# Substitutions in a minibinder against the protease Prp

The target is ribosomal processing cysteine protease Prp from a Clostridiales bacterium.

Target sequence: MTVIRMLGTREHYTGFEVSGHADAGEKGYDIVCAAISFLATTCANALESVANVKMSATQKDGYLKANAAQTNERTQTILRTFYQGAQDLSQTYPQHVRLIETSN

Starting binder sequence: SEEASIEALARLMAAHFRALDSPQARRSFLRGLRAFAREAGNPEILRRLIRELRRLGFDDEEIDEVREAFRRSR

Here is the predicted structure of the unmutated complex.
């Protein structure tokens, strides 16, 4: 099970957190894992290189957290895109992906 | 289908990153696709993604970078 968590609030996302393994198939053919890597890599890189904000990232085995120190229009576009992609993945693969939105 | 869901994700992200209108957004999208190619390992999915890249206007050099990431993962 991969758990994806949005950081911040619905009006002002600050980042995201991805933990766990999707377990959707054989190693190297795990399309769910590949899709998560696509979404997370694109958006994390964009926070730094496109939105030009200072970003902190923590990466270790089975875990990635990316957080923007500041928010602007570009961080919000990038993070809403991440949210929409994560929502689509959780709806398509509910046994492998769970999306947790902020409660605030 | 799973392949259809991945193509839809690629179109969603391409549309949003194209609206950002910057070379950096284009590079970020390609980095994500290379990460996908390394993980997927399935030639049929890669072929479908390359078709989407051409439809979205990526050039042959950019597409070759995605192919190379897939080839190295095998």

All structures and binding changes here are computed, reflecting how a structure prediction model rates each interface rather than any measurement.

## Step 1: Gly32 to Ala, Glu39 to Asp

What happens when the binder's second helix gains a methyl group and shortens an acidic side chain?

Result: The pair is predicted to diminish binding sharply, so the starting design stays. Gly32 grazes target Phe38, Thr41 and Thr42, while Glu39 rests against target Ala34. The variant cannot be placed reliably; crowding or lost reach might be responsible.

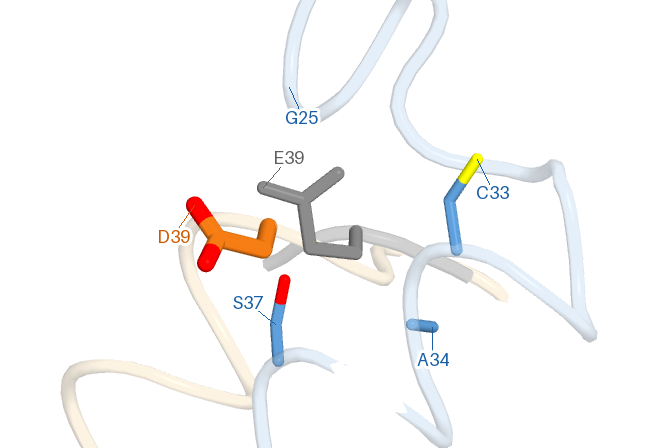
Glu39 to Asp near target Cys33, Ala34 and Ser37, with the old side chain gray, the new orange and the target blue. Here and below, any dashes link polar atoms that lie close in one sampled model; a bond that most other predictions lack is treated as absent in the text.

## Step 2: Leu9 to Trp, Asn42 to Phe

How do aromatic rings fare in the binder's first helix and a loop?

Result: Predicted binding diminishes greatly, and both are dropped. Originally Leu9 meets target Phe38 and Asn42 meets target Tyr29. No dependable arrangement emerges afterward, perhaps because either ring is too bulky.

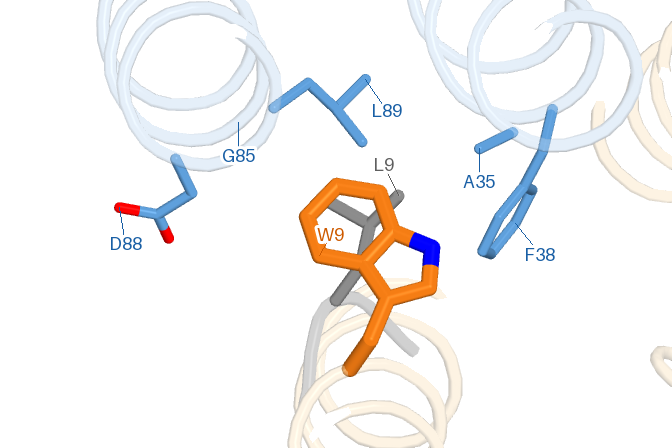
Leu9 to Trp, overlaid on the earlier pose, near target Ala35, Phe38 and Leu89.

## Step 3: Phe17 to Ile, Ala35 to Gly

What if the binder's first two helices each get a smaller residue?

Result: This is expected to diminish binding severely and is discarded. Phe17 lies against target Thr42 and Ala46, and binder Ala35 against target Thr41. The new contacts are uncertain, but both substitutions remove nonpolar surface, and glycine can loosen a helix.

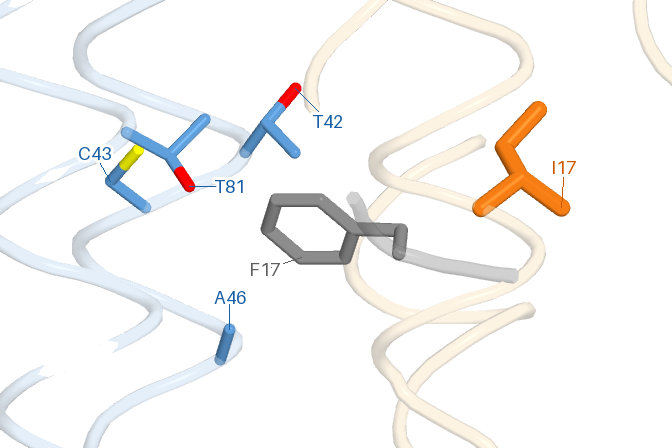
Phe17 to Ile, overlaid on the earlier pose, near target Thr42 and Ala46.

## Step 4: Ser28 to Asn, Arg31 to Ser

Are polar residues interchangeable on the binder's second helix?

Result: These substitutions are predicted to diminish binding, so neither stays. Both original residues hydrogen-bond to target Asn45, and Ser28 also to target Ser49. Changing their lengths may break this network, though the variant's placement is unclear.

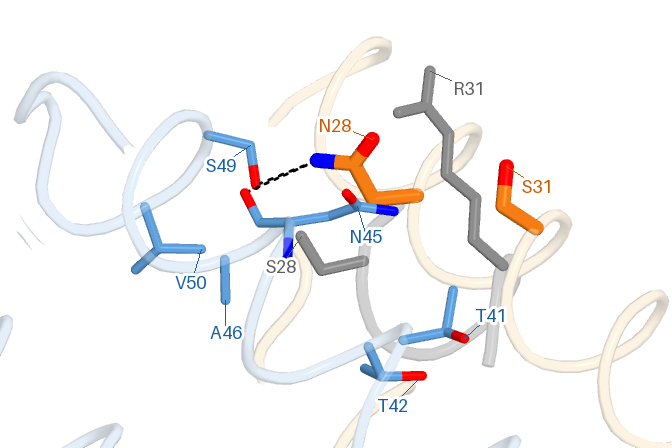
Ser28 to Asn and Arg31 to Ser near target Asn45 and Ser49.

## Step 5: Ala10 to Thr, Met13 to Ile, Ser28 to Leu

What do branched side chains do across the binder's first two helices?

Result: Modelled binding diminishes steeply, and the set is rejected. Ala10 touches target Phe38; Met13 touches target Phe38, Leu39 and Thr42. Branching may fit poorly there, and leucine lacks Ser28's hydrogen-bonding hydroxyl, but no trustworthy structure separates these explanations.

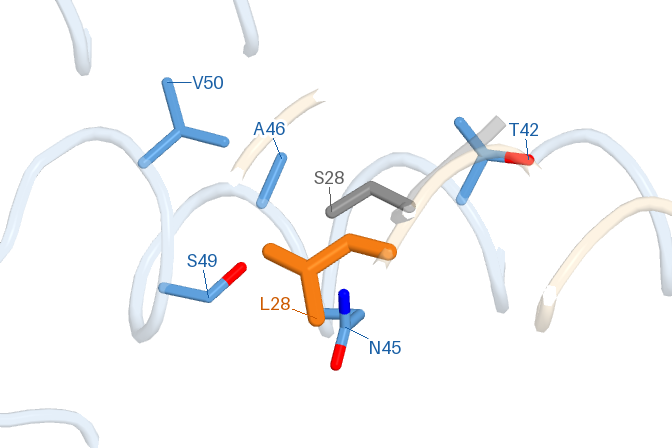
Ser28 to Leu, overlaid on the earlier pose, near target Asn45 and Ser49.

## Step 6: Ala10 to Pro

How does the binder's first helix respond to proline?

Result: Proline is predicted to diminish binding greatly, so alanine stays. Ala10 sits against target Phe38, whereas the variant finds no convincing placement. Lacking a backbone amide hydrogen, proline probably disrupts the helix.

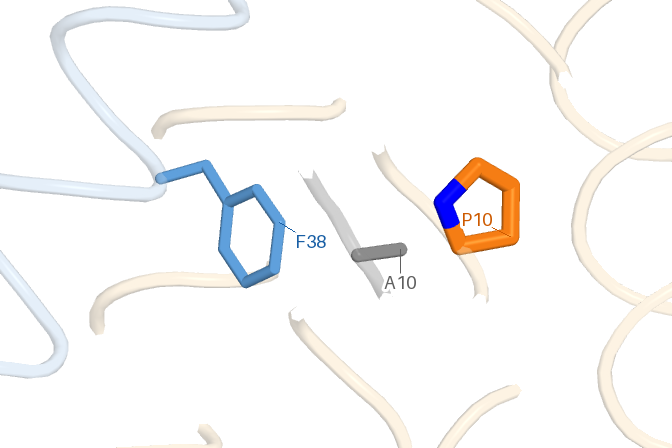
Ala10 to Pro, overlaid on the earlier pose, beside target Phe38.

## Step 7: Glu39 to Arg

What does reversing a charge on the binder's second helix do?

Result: Computed binding diminishes, and glutamate is retained. Glu39 contacts target Ala34, while arginine's position is unresolved. Its length or charge may be unsuitable here.

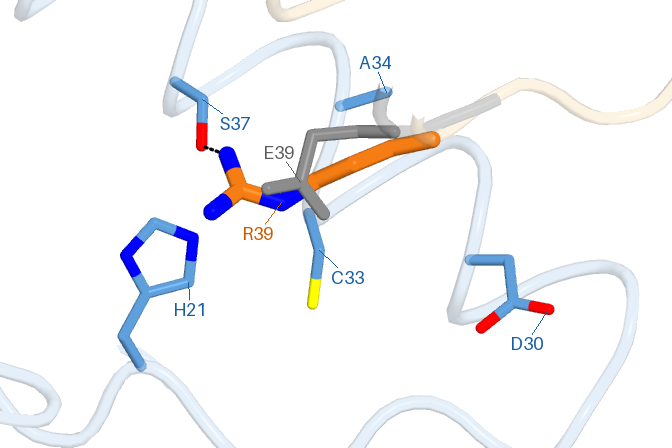
Glu39 to Arg near target His21, Asp30 and Ala34.

## Step 8: Gly41 to Leu

What follows from giving this binder loop residue a side chain?

Result: Leucine is expected to diminish binding and is set aside. Gly41 shares a backbone hydrogen bond with target Gly28. The variant's contacts are uncertain; leucine may alter the loop shape supporting that bond.

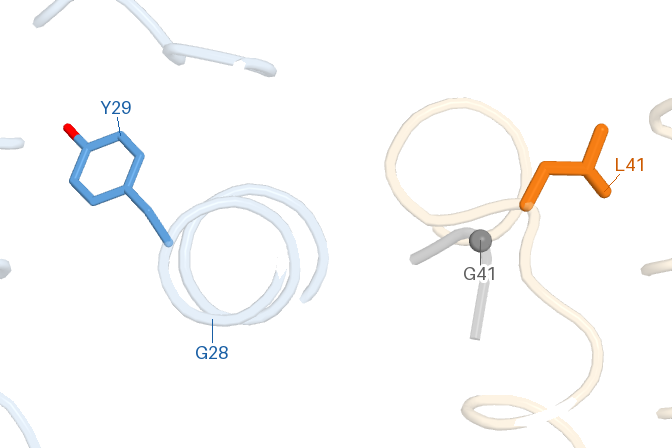
Gly41 to Leu near target Gly28 and Tyr29.

## Step 9: Phe17 to Ala

What if only this ring is removed from the binder's first helix?

Result: Predicted binding diminishes sharply, so Phe17 stays. No reliable complex emerges, suggesting that a methyl cannot replace the ring's packing against target Thr42 and Ala46.

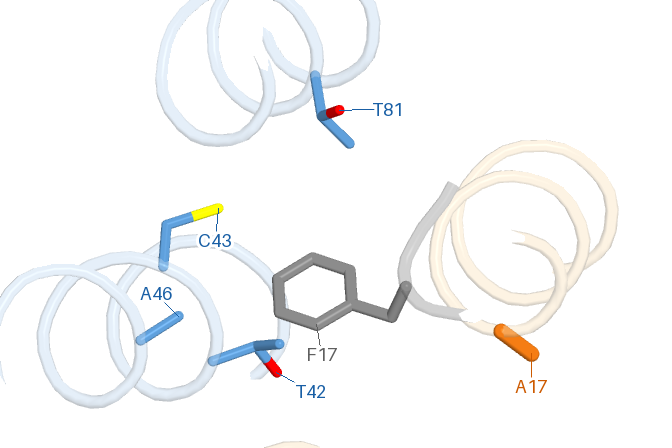
Phe17 to Ala, overlaid on the earlier pose, near target Thr42 and Ala46.

## Step 10: Glu2 to Lys, Phe36 to Asn, Glu39 to Gln

How does the binder fare when its first two helices trade acids and a ring for lysine and amides?

Result: The combination is predicted to diminish binding heavily and is dropped. Originally Glu2 touches target Ile31 and Tyr93, Phe36 target Ala34 and Phe38, and Glu39 target Ala34. The new arrangement is doubtful, and no single substitution can be blamed.

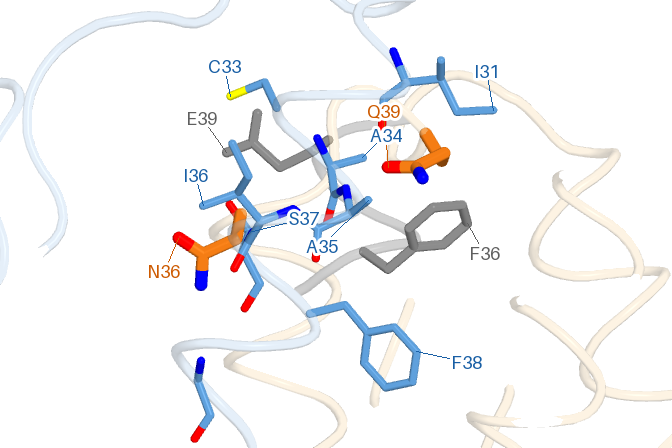
Glu39 to Gln and Phe36 to Asn, overlaid on the earlier pose, near target Ala34 and Phe38.

## Step 11: Ala15 to Arg

What does a long, positive side chain do on the binder's first helix?

Result: It is predicted to boost binding greatly, making this the best design so far. Ala15 has no steady partner, whereas Arg15 forms a salt bridge with target Asp88, likely explaining the gain. Binder Ser5 also gains a hydrogen bond to target Tyr93, while Leu9 shifts from target Phe38 to target Ala35.

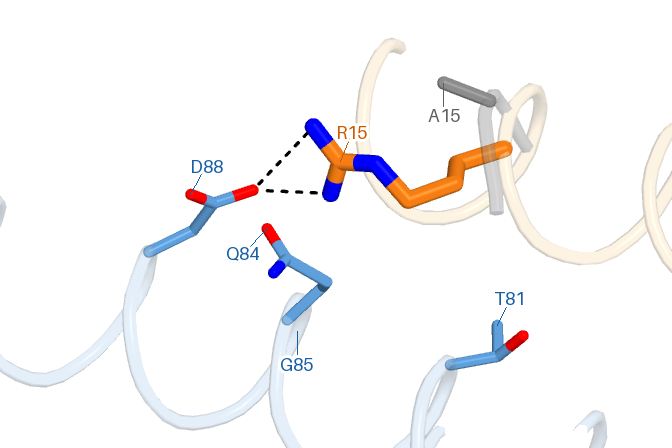
Ala15 to Arg near target Gln84 and Asp88, with the old binder overlaid on the new pose.

## Step 12: Arg15 to Asn

Can a neutral amide serve at the same binder position?

Result: Modelled binding diminishes, so Arg15 stays. Shorter and uncharged, asparagine loses the salt bridge to target Asp88 and finds no lasting replacement. Binder Leu12 also loses contact with target Leu89.

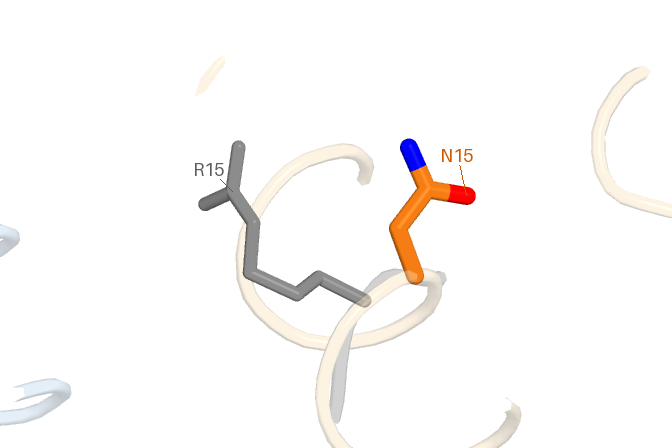
Arg15 to Asn, with the old binder overlaid on the new pose.

## Step 13: Ser5 to Glu

What happens with an acid early in the binder's first helix?

Result: Glutamate is predicted to diminish binding sharply and is rejected. Both residues touch target Ile31 and Tyr93, but the hydrogen bond to Tyr93 now involves backbone, and binder Asn42 loses its bond to target Gly28. These modest shifts do not fully explain the drop.

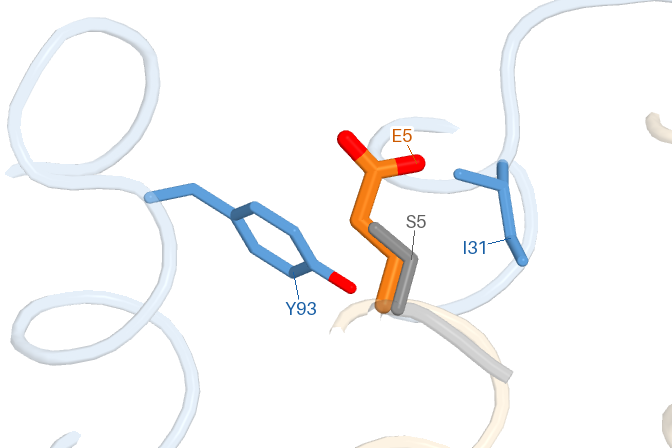
Ser5 to Glu near target Ile31 and Tyr93.

## Step 14: Ser28 to Ala, Phe36 to Ala

What comes of trimming two side chains on the binder's second helix?

Result: Together they are expected to boost binding, and both join Arg15 in the best design so far. Ala28 gives up serine's hydrogen bonds but still touches target Asn45 and Ala46. Ala36 keeps contact with target Ala34 and adds Phe38.

The binder shifts, bringing Ile6 and Leu9 against target Phe38 while Arg15 loses its salt bridge. Smaller side chains may allow snugger nonpolar packing, though neither substitution is tested alone.

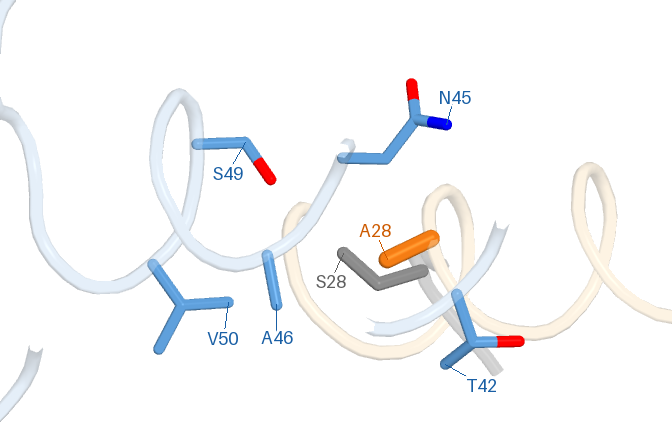
Ser28 to Ala near target Asn45, Ala46 and Ser49.

## Step 15: Glu2 to Val, Met13 to Trp, Gln24 to Gly

How do valine and tryptophan in the binder's first helix combine with glycine in its second?

Result: Computed binding diminishes greatly, and none is kept. Beforehand, Glu2 only brushes the target, Met13 nestles among target Phe38, Leu39 and Thr42, and Gln24 meets target Ser49 and Val50. Tryptophan may crowd its site and glycine may sacrifice packing, but the variant's placement is unreliable.

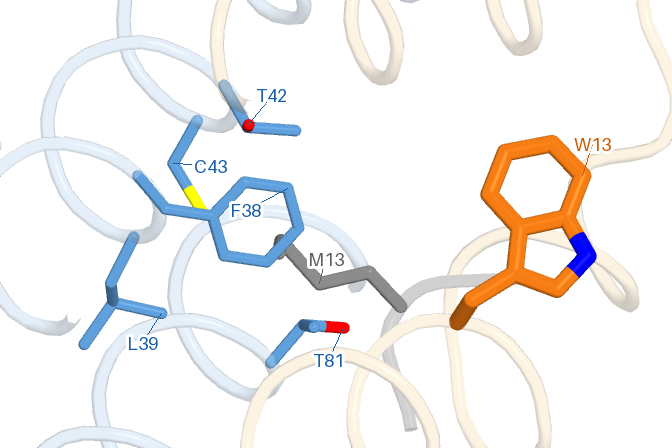
Met13 to Trp near target Phe38, Leu39 and Thr42.

## Step 16: Glu7 to Arg, Ala8 to Arg, Leu33 to Ala

What if the binder's first helix gains arginines while its second loses bulk?

Result: The trio is predicted to boost binding and is carried forward. Unlike Ala8, Arg8 engages the target, forming a salt bridge with Asp88 and a hydrogen bond with Thr92. Position 7 has no steady contact before or after. Ala33 only skims target Phe38, which Leu33 rests against, and binder Leu49 now reaches that ring. Pairing with Asp88 again plausibly helps, but its share is not isolated.

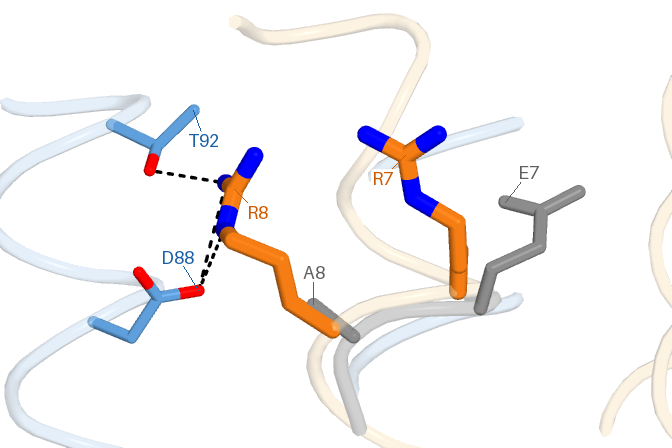
Ala8 to Arg and Glu7 to Arg, with target Asp88 and Thr92.

## Step 17: Ala40 to Ile, Gly41 to Arg

What do larger residues do where the binder's second helix becomes a loop?

Result: Predicted binding is essentially unchanged, so neither is adopted. Ile40 firms up alanine's glancing contact with target Ala34, while Arg41, like glycine, only grazes target Asp30. As the binder shifts, Ser5 and Leu9 gain contact with target Ile31, possibly offsetting Glu2's lost contacts with target Thr92 and Tyr93.

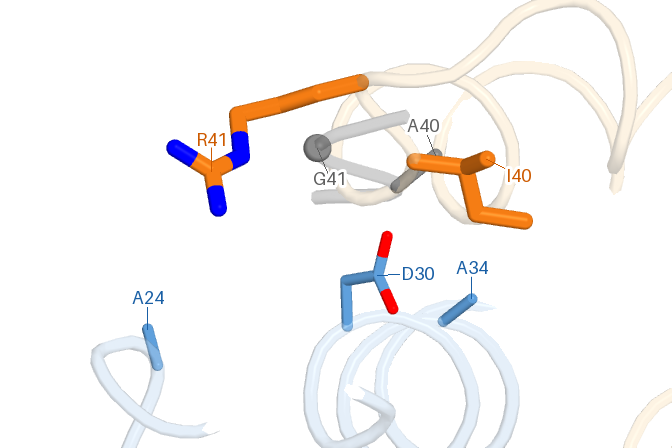
Ala40 to Ile and Gly41 to Arg near target Ala24, Asp30 and Ala34.

## What does this target want from a binder?

The overall best design comes from step 16 and combines Glu7 to Arg, Ala8 to Arg, Ala15 to Arg, Ser28 to Ala, Leu33 to Ala and Phe36 to Ala. Together they are predicted to boost binding greatly over the start, with a confidently modelled interface.

Final sequence: SEEASIRRLARLMARHFRALDSPQARRAFLRGARAAAREAGNPEILRRLIRELRRLGFDDEEIDEVREAFRRSR

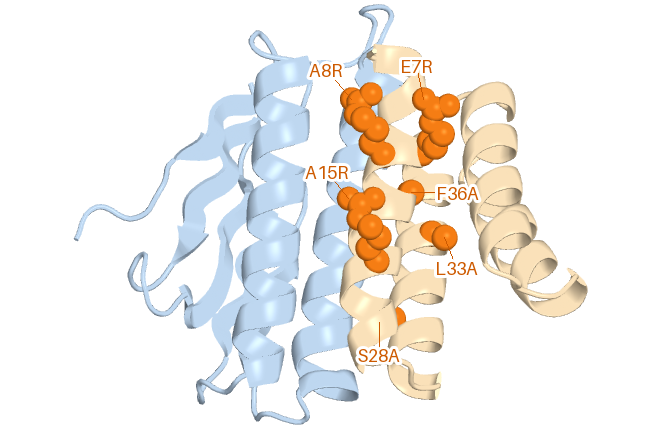
The final complex, with the target pale blue, the binder pale orange and substituted side chains as orange spheres.

The predictions favor a nonpolar binder face: Ile6, Leu9 and Met13 around target Phe38, and aromatic Phe17 against target Thr42, Ala46 and Ile78. Alongside it, they favor arginine at binder position 8 or 15 within reach of target Asp88, and retain hydrogen bonds from binder Ser5 and Arg31 to target Tyr93 and Asn45, respectively. Alanine suits binder positions 28, 33 and 36 in the combinations tried.

In the binder, the predictions disfavor shrinking Phe17, proline at 10, glutamate at 5, arginine at 39 and leucine at 41. Tryptophan at 9 or 13 and larger residues at 28 also look unfavorable, though they appear only alongside other substitutions.